Minibinder design against a bacterial Roadblock/LAMTOR2 domain-containing protein

The binder covered an exposed strand edge and the neighbouring, largely hydrophobic helical face of its target, a bacterial Roadblock/LAMTOR2 domain-containing protein. The first strand of the 63-residue binder paired with that edge, and its two helices lay on the adjoining surface. All structures and binding outcomes described here were computed, and none was measured.

Target sequence: MISRPSQLVFVDRPTLQRVEREMRRVAREHRLTALGLIDRTGLLLAAVGDLPLPPDQMGATAAGVFSAVSAIVHPAEGFEFTVQLASGGIHLHFREVDPRLFLCAFYMDPATSLSCSSVLRDLSELASHLLADQTADKRKLGNLELITEKLDELFSKPN

Starting binder sequence: MRIRIDFDVEDGDVSARVRPLDDDDDDDEEEELLERAREAAEEFKSGANLGFLEELASSVLGA

Predicted complex (target, then binder):
């Protein structure tokens, strides 16, 4: 629908902070070395832990891999896959959150692979739920967006 | 249908296995998914993604 374009790439800060908090809890509890929330363009929206590459490169690498696989497999929902490197010493685990976003977990402990699928499934479902609520609220606030934007202009400064 | 694909990358080669996550699949669907997974593995080998993954591995192991 052209007259009401979806703001699919926009994620507000409070929602991202809630998702990042859960990402940090999950990574600590399950010994993930790093965990990222990434969009299809390679933008690293949230990250916790020790990324194996600089953030912009990590996002680009993960998005390239995820897009190449998803373009061929075309899964309906719950799409996930793993990439193992260095004779199984390095693991990447990808899990779709929604059509625009995915999670990428980086870990080196092989015991983590036993729980990583269910952990990322639970986290992706939480993230998808929170992002869906954000989108619904924006559509409702779309009618009231002018009021909020006007208040932002009155503040007119970064804090 | 949910699927899990496990890619194993070694020495410039990529292999893939498919593991369906639902038990209600039929055999024809699993065969098609396996074919798709093998196609994805070939795209890994021919694309820039393999170079990115090799850089990631070098960064982790070389540090």
């Amino acid at each position: 629908m052209i007259s009401r374009p979806s703001q699919l790439v926009f994620v507000d800060r409070p929602t991202l902070q809630r998702v990042e908090r859960e990402m940090r809890r999950v990574a600590r509890e399950h010994r993930l070395t790093a965990l990222g929330l990434i969009d299809r363009t390679g933008l690293l929206l949230a990250a916790v832990g020790d990324l194996p590459l600089p953030p912009d490169q990590m996002g680009a690498t993960a998005a390239g891999v995820f897009s190449a696989v998803s373009a061929i497999v075309h899964p309906a929902e719950g799409f996930e896959f793993t990439v193992q490197l260095a004779s199984g010493g390095i693991h990447l685990h990808f899990r779709e959150v929604d059509p625009r976003l995915f999670l990428c977990a980086f870990y080196m402990d092989p015991a983590t692979s036993l729980s990583c699928s269910s952990v990322l499934r639970d986290l992706s479902e939480l993230a998808s739920h929170l992002l869906a609520d954000q989108t619904a609220d924006k559509r409702k606030l779309g009618n009231l967006e002018l009021i909020t934007e006007k208040l932002d202009e009155l503040f007119s400064k970064p804090n | 249908m949910r699927i899990r694909i496990d890619f194993d990358v070694e020495d410039g080669d990529v292999s893939a296995r498919v593991r369906p996550l639902d038990d209600d699949d039929d055999d024809d669907e699993e065969e098609e998914l396996l074919e798709r997974a093998r196609e994805a593995a070939e795209e890994f080998k021919s694309g820039a993604n393999l170079g990115f993954l090799e850089e990631l591995a070098s960064s982790v192991l070389g540090a």

Each design was made from, and compared with, the parent sequence, meaning the best binder up to that point. Edited residues always belong to the binder.

1. The first design had valine in place of Ala40, which had touched target Ile72, and valine in place of Leu56, which had touched target Pro52, Leu53, Met58 and Leu92. The pair was predicted to benefit binding and was carried forward. Val40 added target Val69, while Val56 exchanged target Met58 and Leu92 for Leu85. Either valine may have fitted its hydrophobic site more closely.

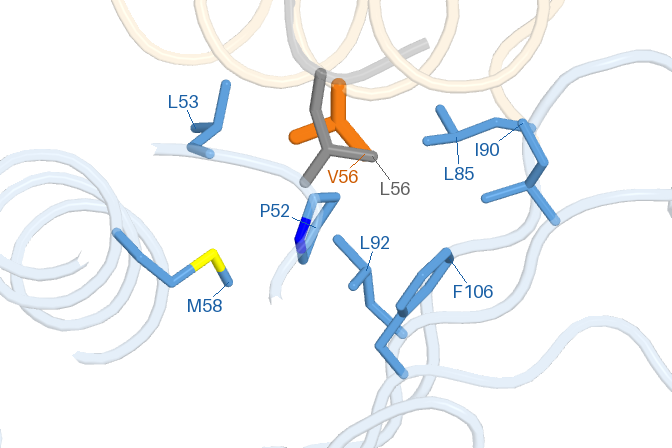
Valine in place of Leu56 near target Pro52, Leu53 and Leu85, with the old side chain gray, the new one orange and target residues blue. Dashes in these pictures mark polar contacts in a single prediction; a bond that most other predictions lack is treated as absent in the text.

2. Arginine went in place of Glu39, isoleucine in place of Asn49, glutamine in place of Phe52 and alanine in place of Ser59. The old residues had contacted target Ile72, Val65, Thr61 and Pro52, respectively. This design was modelled as binding more tightly and became the parent sequence. Arg39 kept target Ile72, Ile49 covered target Gly64 and Val65, and Gln52 and Ala59 made only glancing contact. Nonpolar packing by Ile49 may have outweighed the hydrogen bonds lost with Asn49 and Ser59.

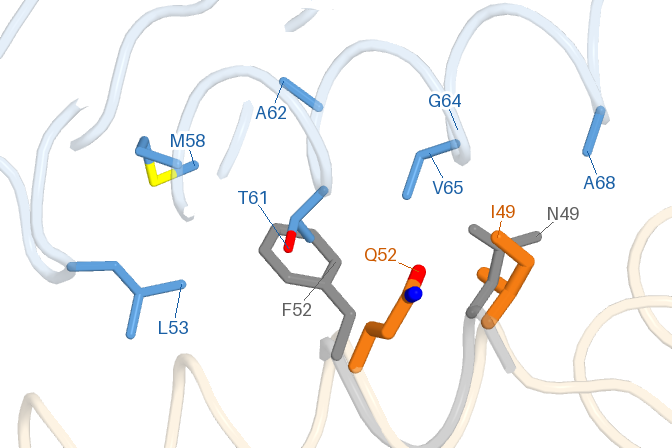
Isoleucine in place of Asn49 and glutamine in place of Phe52, near target Thr61, Gly64 and Val65.

3. The edits were arginine in place of Phe7, alanine in place of Glu43, glutamate in place of Phe44 and tyrosine in place of Glu55. Both phenylalanines had touched target Val69, with Phe7 also reaching target Phe81 and Val83. Predicted target engagement was greatly reduced, and the edits were dropped. No reliable binding position emerged, plausibly because charges had replaced rings on a hydrophobic patch.

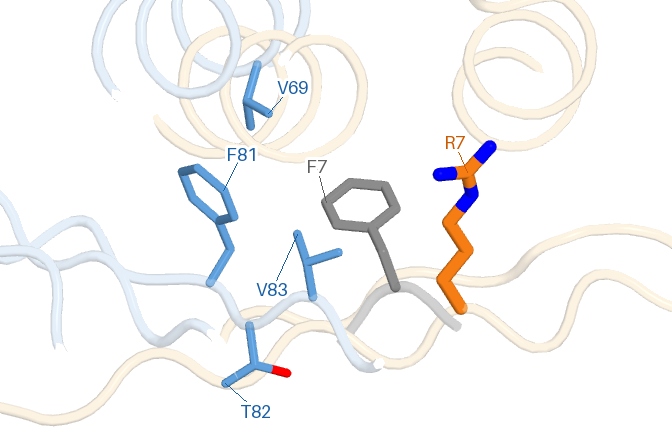
Arginine in place of Phe7, laid onto the earlier design's pose beside target Val69, Phe81 and Val83.

4. Arginine went in place of Glu10, which had hydrogen-bonded to target Ser87, and proline in place of Glu55, which had grazed target Leu53 and Gln57. The binder was expected to be far looser and was set aside. Arg10 and Pro55 rested on target Ser87 and Leu53, but binder Phe7 and Phe44 lost target Val69. Proline, which lacks a backbone amide hydrogen, may have distorted the second helix.

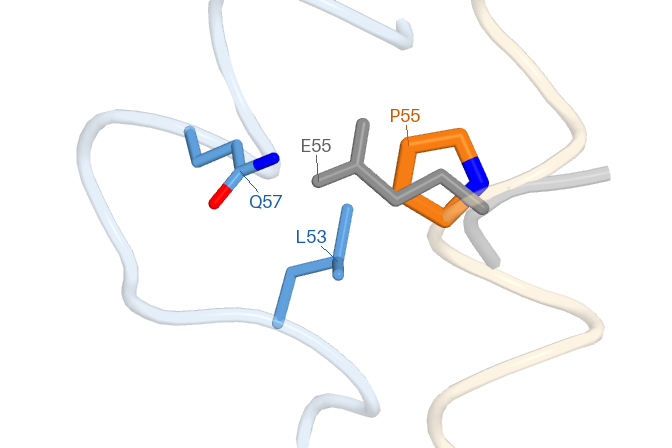
Proline in place of Glu55, near target Leu53 and Gln57.

5. Arginine in place of Glu10, the partner of target Ser87, came this time with aspartate in place of Glu43, which had touched target Ile72. The edits were predicted to be neutral and were not kept. Arg10 touched target Ser87 without a hydrogen bond, and Asp43 only brushed target Ile72. That bond seemed dispensable, which pointed to proline as the trouble in design 4.

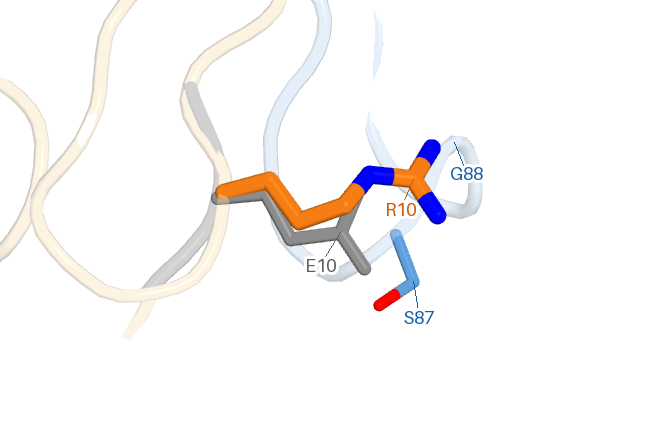
Arginine in place of Glu10, near target Ser87 and Gly88.

6. This design put histidine in place of Phe7, asparagine in place of Val9, tyrosine in place of Leu33 and leucine in place of Val56. Phe7 had touched target Phe81, Leu33 target Val73, and both valines target Leu85. Modelled binding was far looser, so the parent sequence stood. The binder could not be placed with confidence. Polar side chains on the pairing strand probably suited the hydrophobic surface poorly.

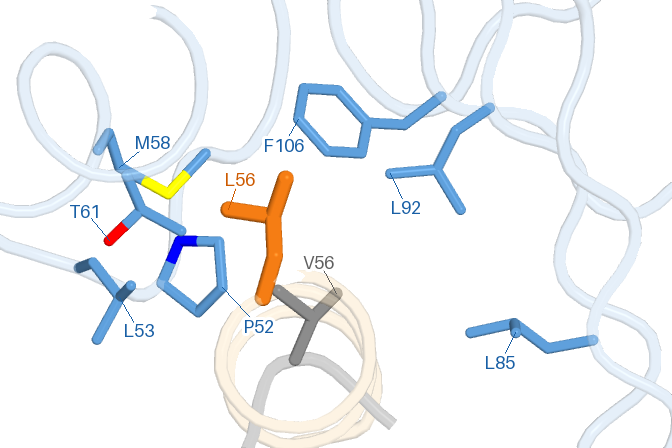
Leucine in place of Val56, near target Pro52, Leu53 and Leu85.

7. Serine went in place of Asp6, isoleucine in place of Arg36, tryptophan in place of Ile49 and isoleucine in place of Val60. Their target partners had included Thr82, Val73, Val65 and Ile90, respectively. Computed engagement fell sharply, and the design was discarded. With no dependable model of the complex, lost hydrogen bonds from Asp6 and Arg36 could not be separated from crowding as a cause.

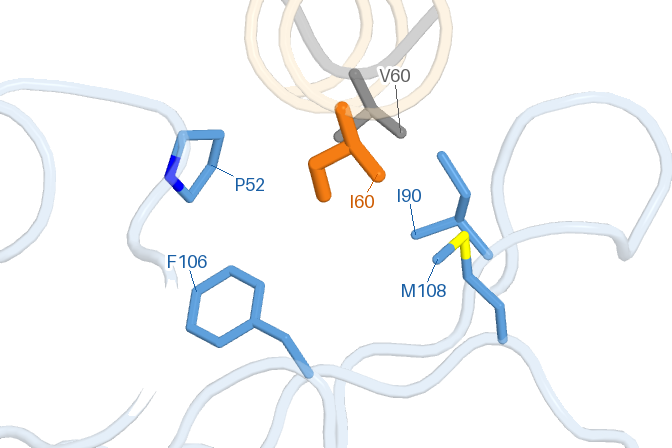
Isoleucine in place of Val60, near target Pro52, Ile90, Phe106 and Met108.

8. Phenylalanine went in place of Asp8, which had grazed target Gln84, and arginine in place of Glu35, which had no lasting target contact. The binder was expected to be tighter, and both edits were kept. Phe8 lay against target Gln84, while Arg35 stayed off the interface. The ring seemed the likelier contributor, although the shift in charge could also have mattered.

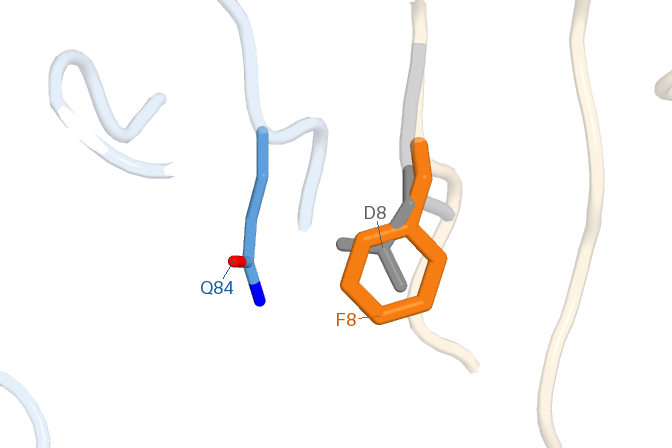
Phenylalanine in place of Asp8, beside target Gln84.

9. The design had tyrosine in place of Phe8, asparagine in place of Glu10, isoleucine in place of Val40 and methionine in place of Leu53. These had contacted target Gln84, Ser87, Val69 and Val83, respectively. The set was predicted to be highly detrimental and was dropped. Asn10 moved to target Ala86, Ile40 traded target Val69 for Val73, and Met53 added target Leu92. Binder Arg36 and Arg39 lost target Ile72, suggesting a displaced first helix.

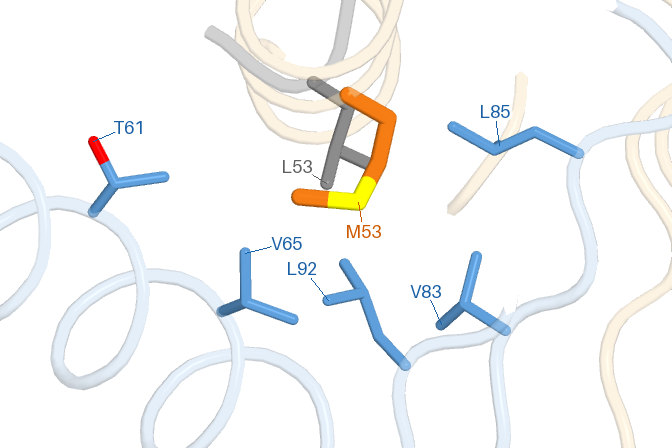
Methionine in place of binder Leu53, near target Val65, Val83 and Leu92.

10. Aspartate went in place of Phe8, methionine in place of Phe44, asparagine in place of Ile49 and phenylalanine in place of Gln52. The old residues had lain by target Gln84, Val69, Val65 and Thr61, respectively. This design was modelled as binding much more loosely and was not kept. Asp8 and Met44 scarcely reached the target, though Asn49 and Phe52 made contact. Losing the rings at positions 8 and 44 may have been costly.

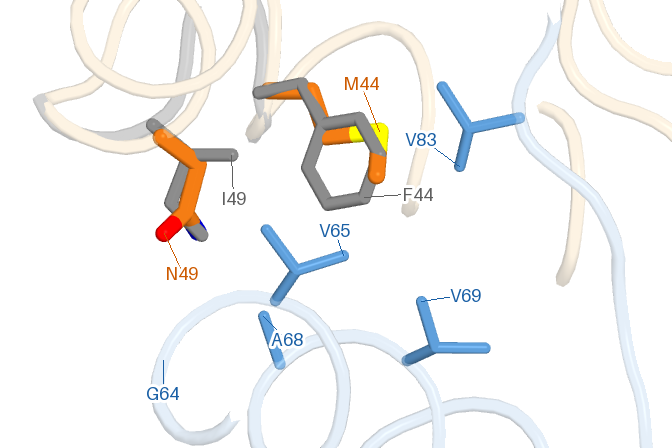
Asparagine in place of Ile49 and methionine in place of Phe44, near target Val65, Ala68 and Val69.

11. Isoleucine went in place of Phe8, which had covered target Gln84, and serine in place of Val56, which had touched target Pro52, Leu53 and Leu85. Predicted engagement was much reduced, leaving the parent sequence unchanged. Ile8 only skimmed the target, and Ser56 retained just target Leu53. Serine was probably too small and polar for this site, although the lost ring may have shared the blame.

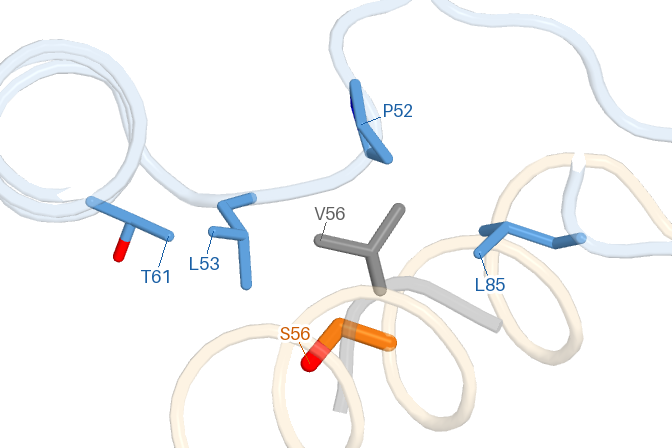
Serine in place of Val56, near target Pro52, Leu53 and Leu85.

12. The edits were isoleucine in place of Leu53, which had touched target Val65 and Val83, and serine in place of Ala57, which had touched target Leu85. The binder was expected to be looser and was set aside. Ile53 added target Leu85 and Ser57 hydrogen-bonded to target Ser87, but binder Val56 lost the former and Glu10 its bond to the latter. The new contacts may have displaced better ones.

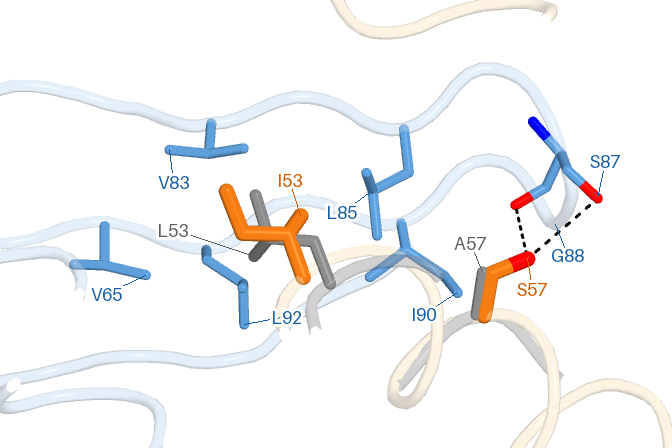
Isoleucine in place of binder Leu53 and serine in place of Ala57, near target Val83, Leu85 and Ser87.

13. Leucine went in place of Phe44, which had touched target Val69, and glutamate in place of Ala57, next to target Leu85. The pair was predicted to be neutral for binding and was not adopted. Leu44 merely grazed target Ala68, whereas Glu57 spread over target Leu85, Ala86 and Ile90. A loss at one site may have offset a gain at the other.

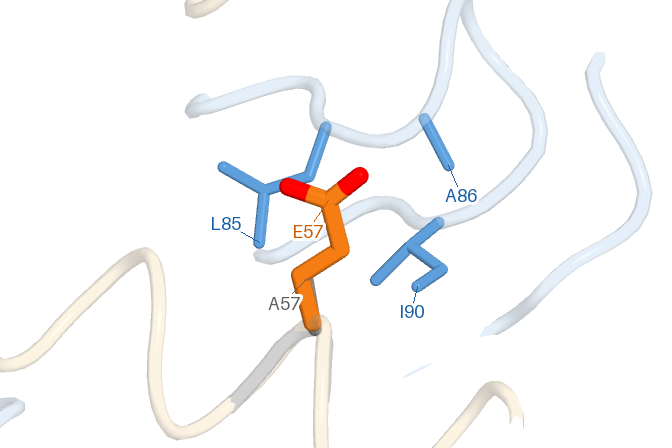
Glutamate in place of Ala57, near target Leu85, Ala86 and Ile90.

14. This design put isoleucine in place of Arg4, aspartate in place of Glu10, valine in place of Glu43 and proline in place of Ala48. The first three had contacted target Glu80, Ser87 and Ile72, respectively, while Ala48 had no steady partner. Modelled binding was tighter, and this became the parent sequence. Those partners were retained and Pro48 stayed off the target, so the contacts did not explain the gain. Valine may have suited hydrophobic target Ile72 better.

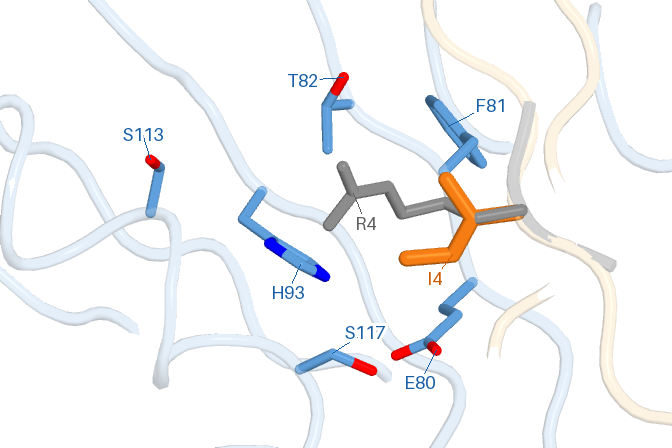
Isoleucine in place of Arg4, near target Glu80, Phe81 and Thr82.

15. Histidine went in place of each of Ile4, Arg36 and Glu55, and tryptophan in place of Ile49. Their target partners had included Glu80, Val73, Gln57 and Val65, respectively. Computed engagement dropped steeply, and the edits were discarded. His4 hydrogen-bonded to target Glu80 and Thr82, and Trp49 spanned target Gly64, Val65 and Ala68. Hydrogen bonds from binder positions 6, 36 and 55 disappeared, perhaps outweighing those additions.

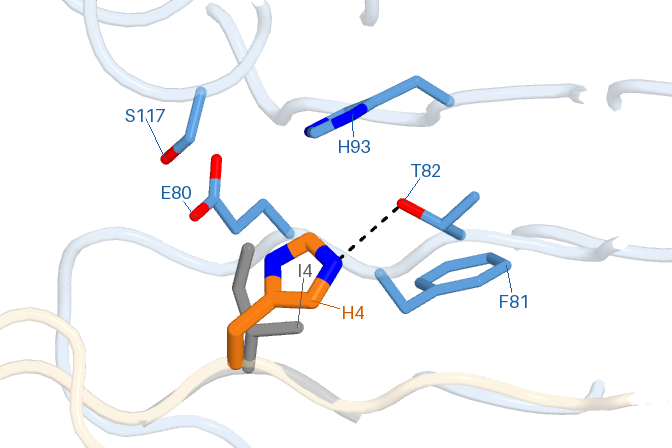
Histidine in place of Ile4, near target Glu80, Thr82 and His93.

16. Alanine went in place of Val60, which had touched target Pro52, Ile90, Phe106 and Met108, and leucine in place of Ala63, which lay off the interface. The binder was expected to be on par with the parent sequence, which was retained. Ala60 still reached target Ile90 and Phe106, and Leu63 found no partner. Binder Ala59 settled onto target Pro52 and Leu53, possibly compensating.

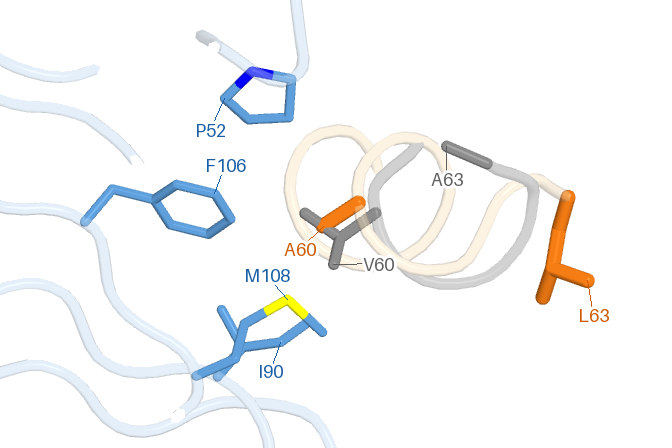
Alanine in place of Val60 and leucine in place of Ala63, with target Pro52, Ile90, Phe106 and Met108.

17. Leucine went in place of Ala57, which had touched target Leu85, and isoleucine in place of Val60, which had sat among target Pro52, Ile90, Phe106 and Met108. The pair was predicted to harm binding greatly and was dropped. Leu57 reached target Ile90, while Ile60 kept only target Pro52. Two larger side chains a helical turn apart probably overcrowded the site.

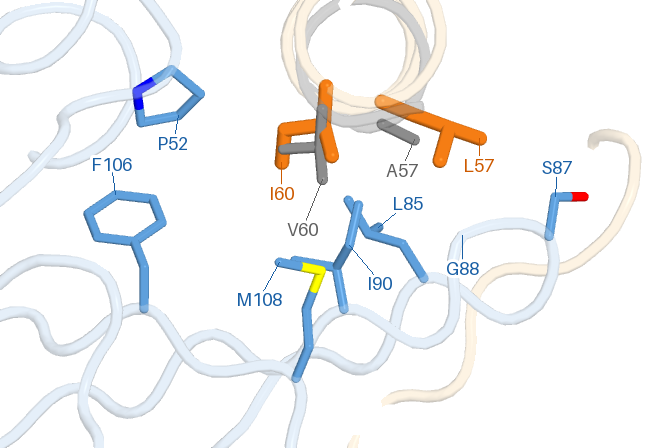
Isoleucine in place of Val60 and leucine in place of Ala57, near target Pro52, Leu85 and Ile90.

18. The design had arginine in place of Phe8, which had covered target Gln84, and isoleucine in place of Leu53, which had touched target Val65 and Val83. It was modelled as binding far more loosely and was not kept. Arg8 hydrogen-bonded to target Gln84, and Ile53 again added target Leu85. The bond may not have repaid the lost ring, and isoleucine's branch near the backbone may have fitted this helical position poorly.

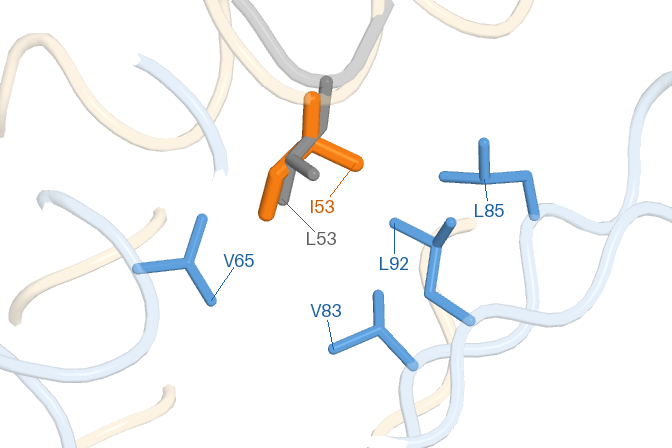
Isoleucine in place of binder Leu53, near target Val65, Val83 and Leu85.

19. Arginine went in place of Asp10, which had hydrogen-bonded to target Ser87, and glutamate in place of Arg39, which had touched target Ile72. Predicted engagement was comparable, and the parent sequence stood. Arg10 only brushed target Ser87, while Glu39 kept target Ile72. Neither position appeared to need a particular charge.

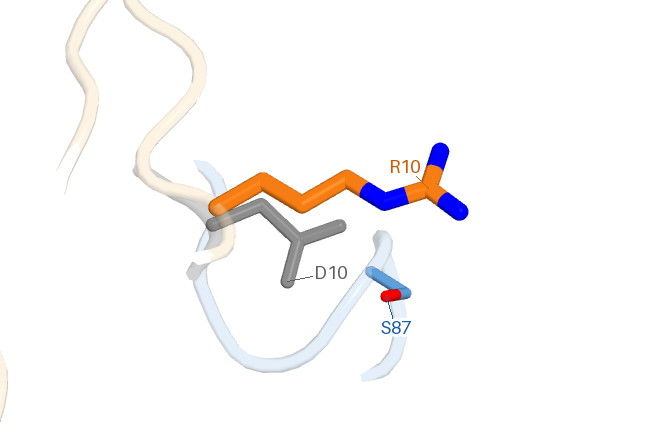
Arginine in place of Asp10, beside target Ser87.

Design 14 was the best overall, predicted to bind far better than the starting binder and with a confidently modelled interface. It carried the edits of designs 1, 2, 8 and 14.

Final binder sequence: MRIIIDFFVDDGDVSARVRPLDDDDDDDEEEELLRRARRVAEVFKSGPILGQLEEVASAVLGA

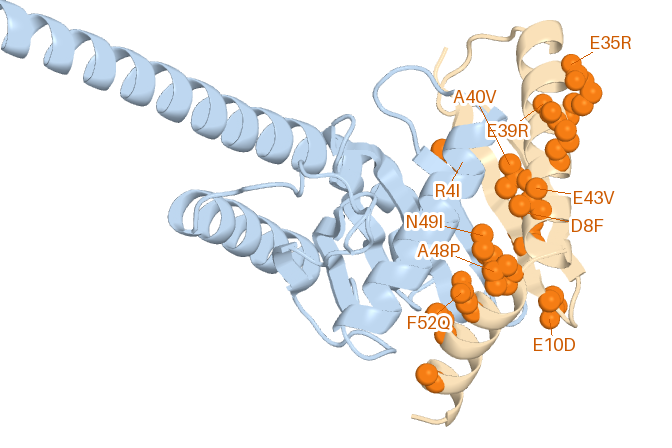
The final complex, with the target pale blue, the binder pale orange and side chains that differ from the start as orange spheres.

Because edits always came in groups, the preferences at single positions remained inferences. The predictions favored a binder strand paired with target Thr82 and Gln84, with hydrophobic Phe7 and Val9 against target Val69, Phe81, Val83 and Leu85, and Phe8 over target Gln84. On the first helix, they favored nonpolar Val40, Val43 and Phe44 around target Val69 and Ile72, with Arg36 reaching target Val73. On the second, they favored Ile49 and Leu53 against target Val65, valine at position 56, and a small residue, valine or alanine, at position 60 by target Ile90 and Phe106. Binder positions 10 and 39 tolerated either charge. The predictions went against designs with polar replacements at binder positions 7, 9, 44 or 56, tryptophan at 49, isoleucine or methionine at 53, proline at 55, or added bulk at 57 and 60 together.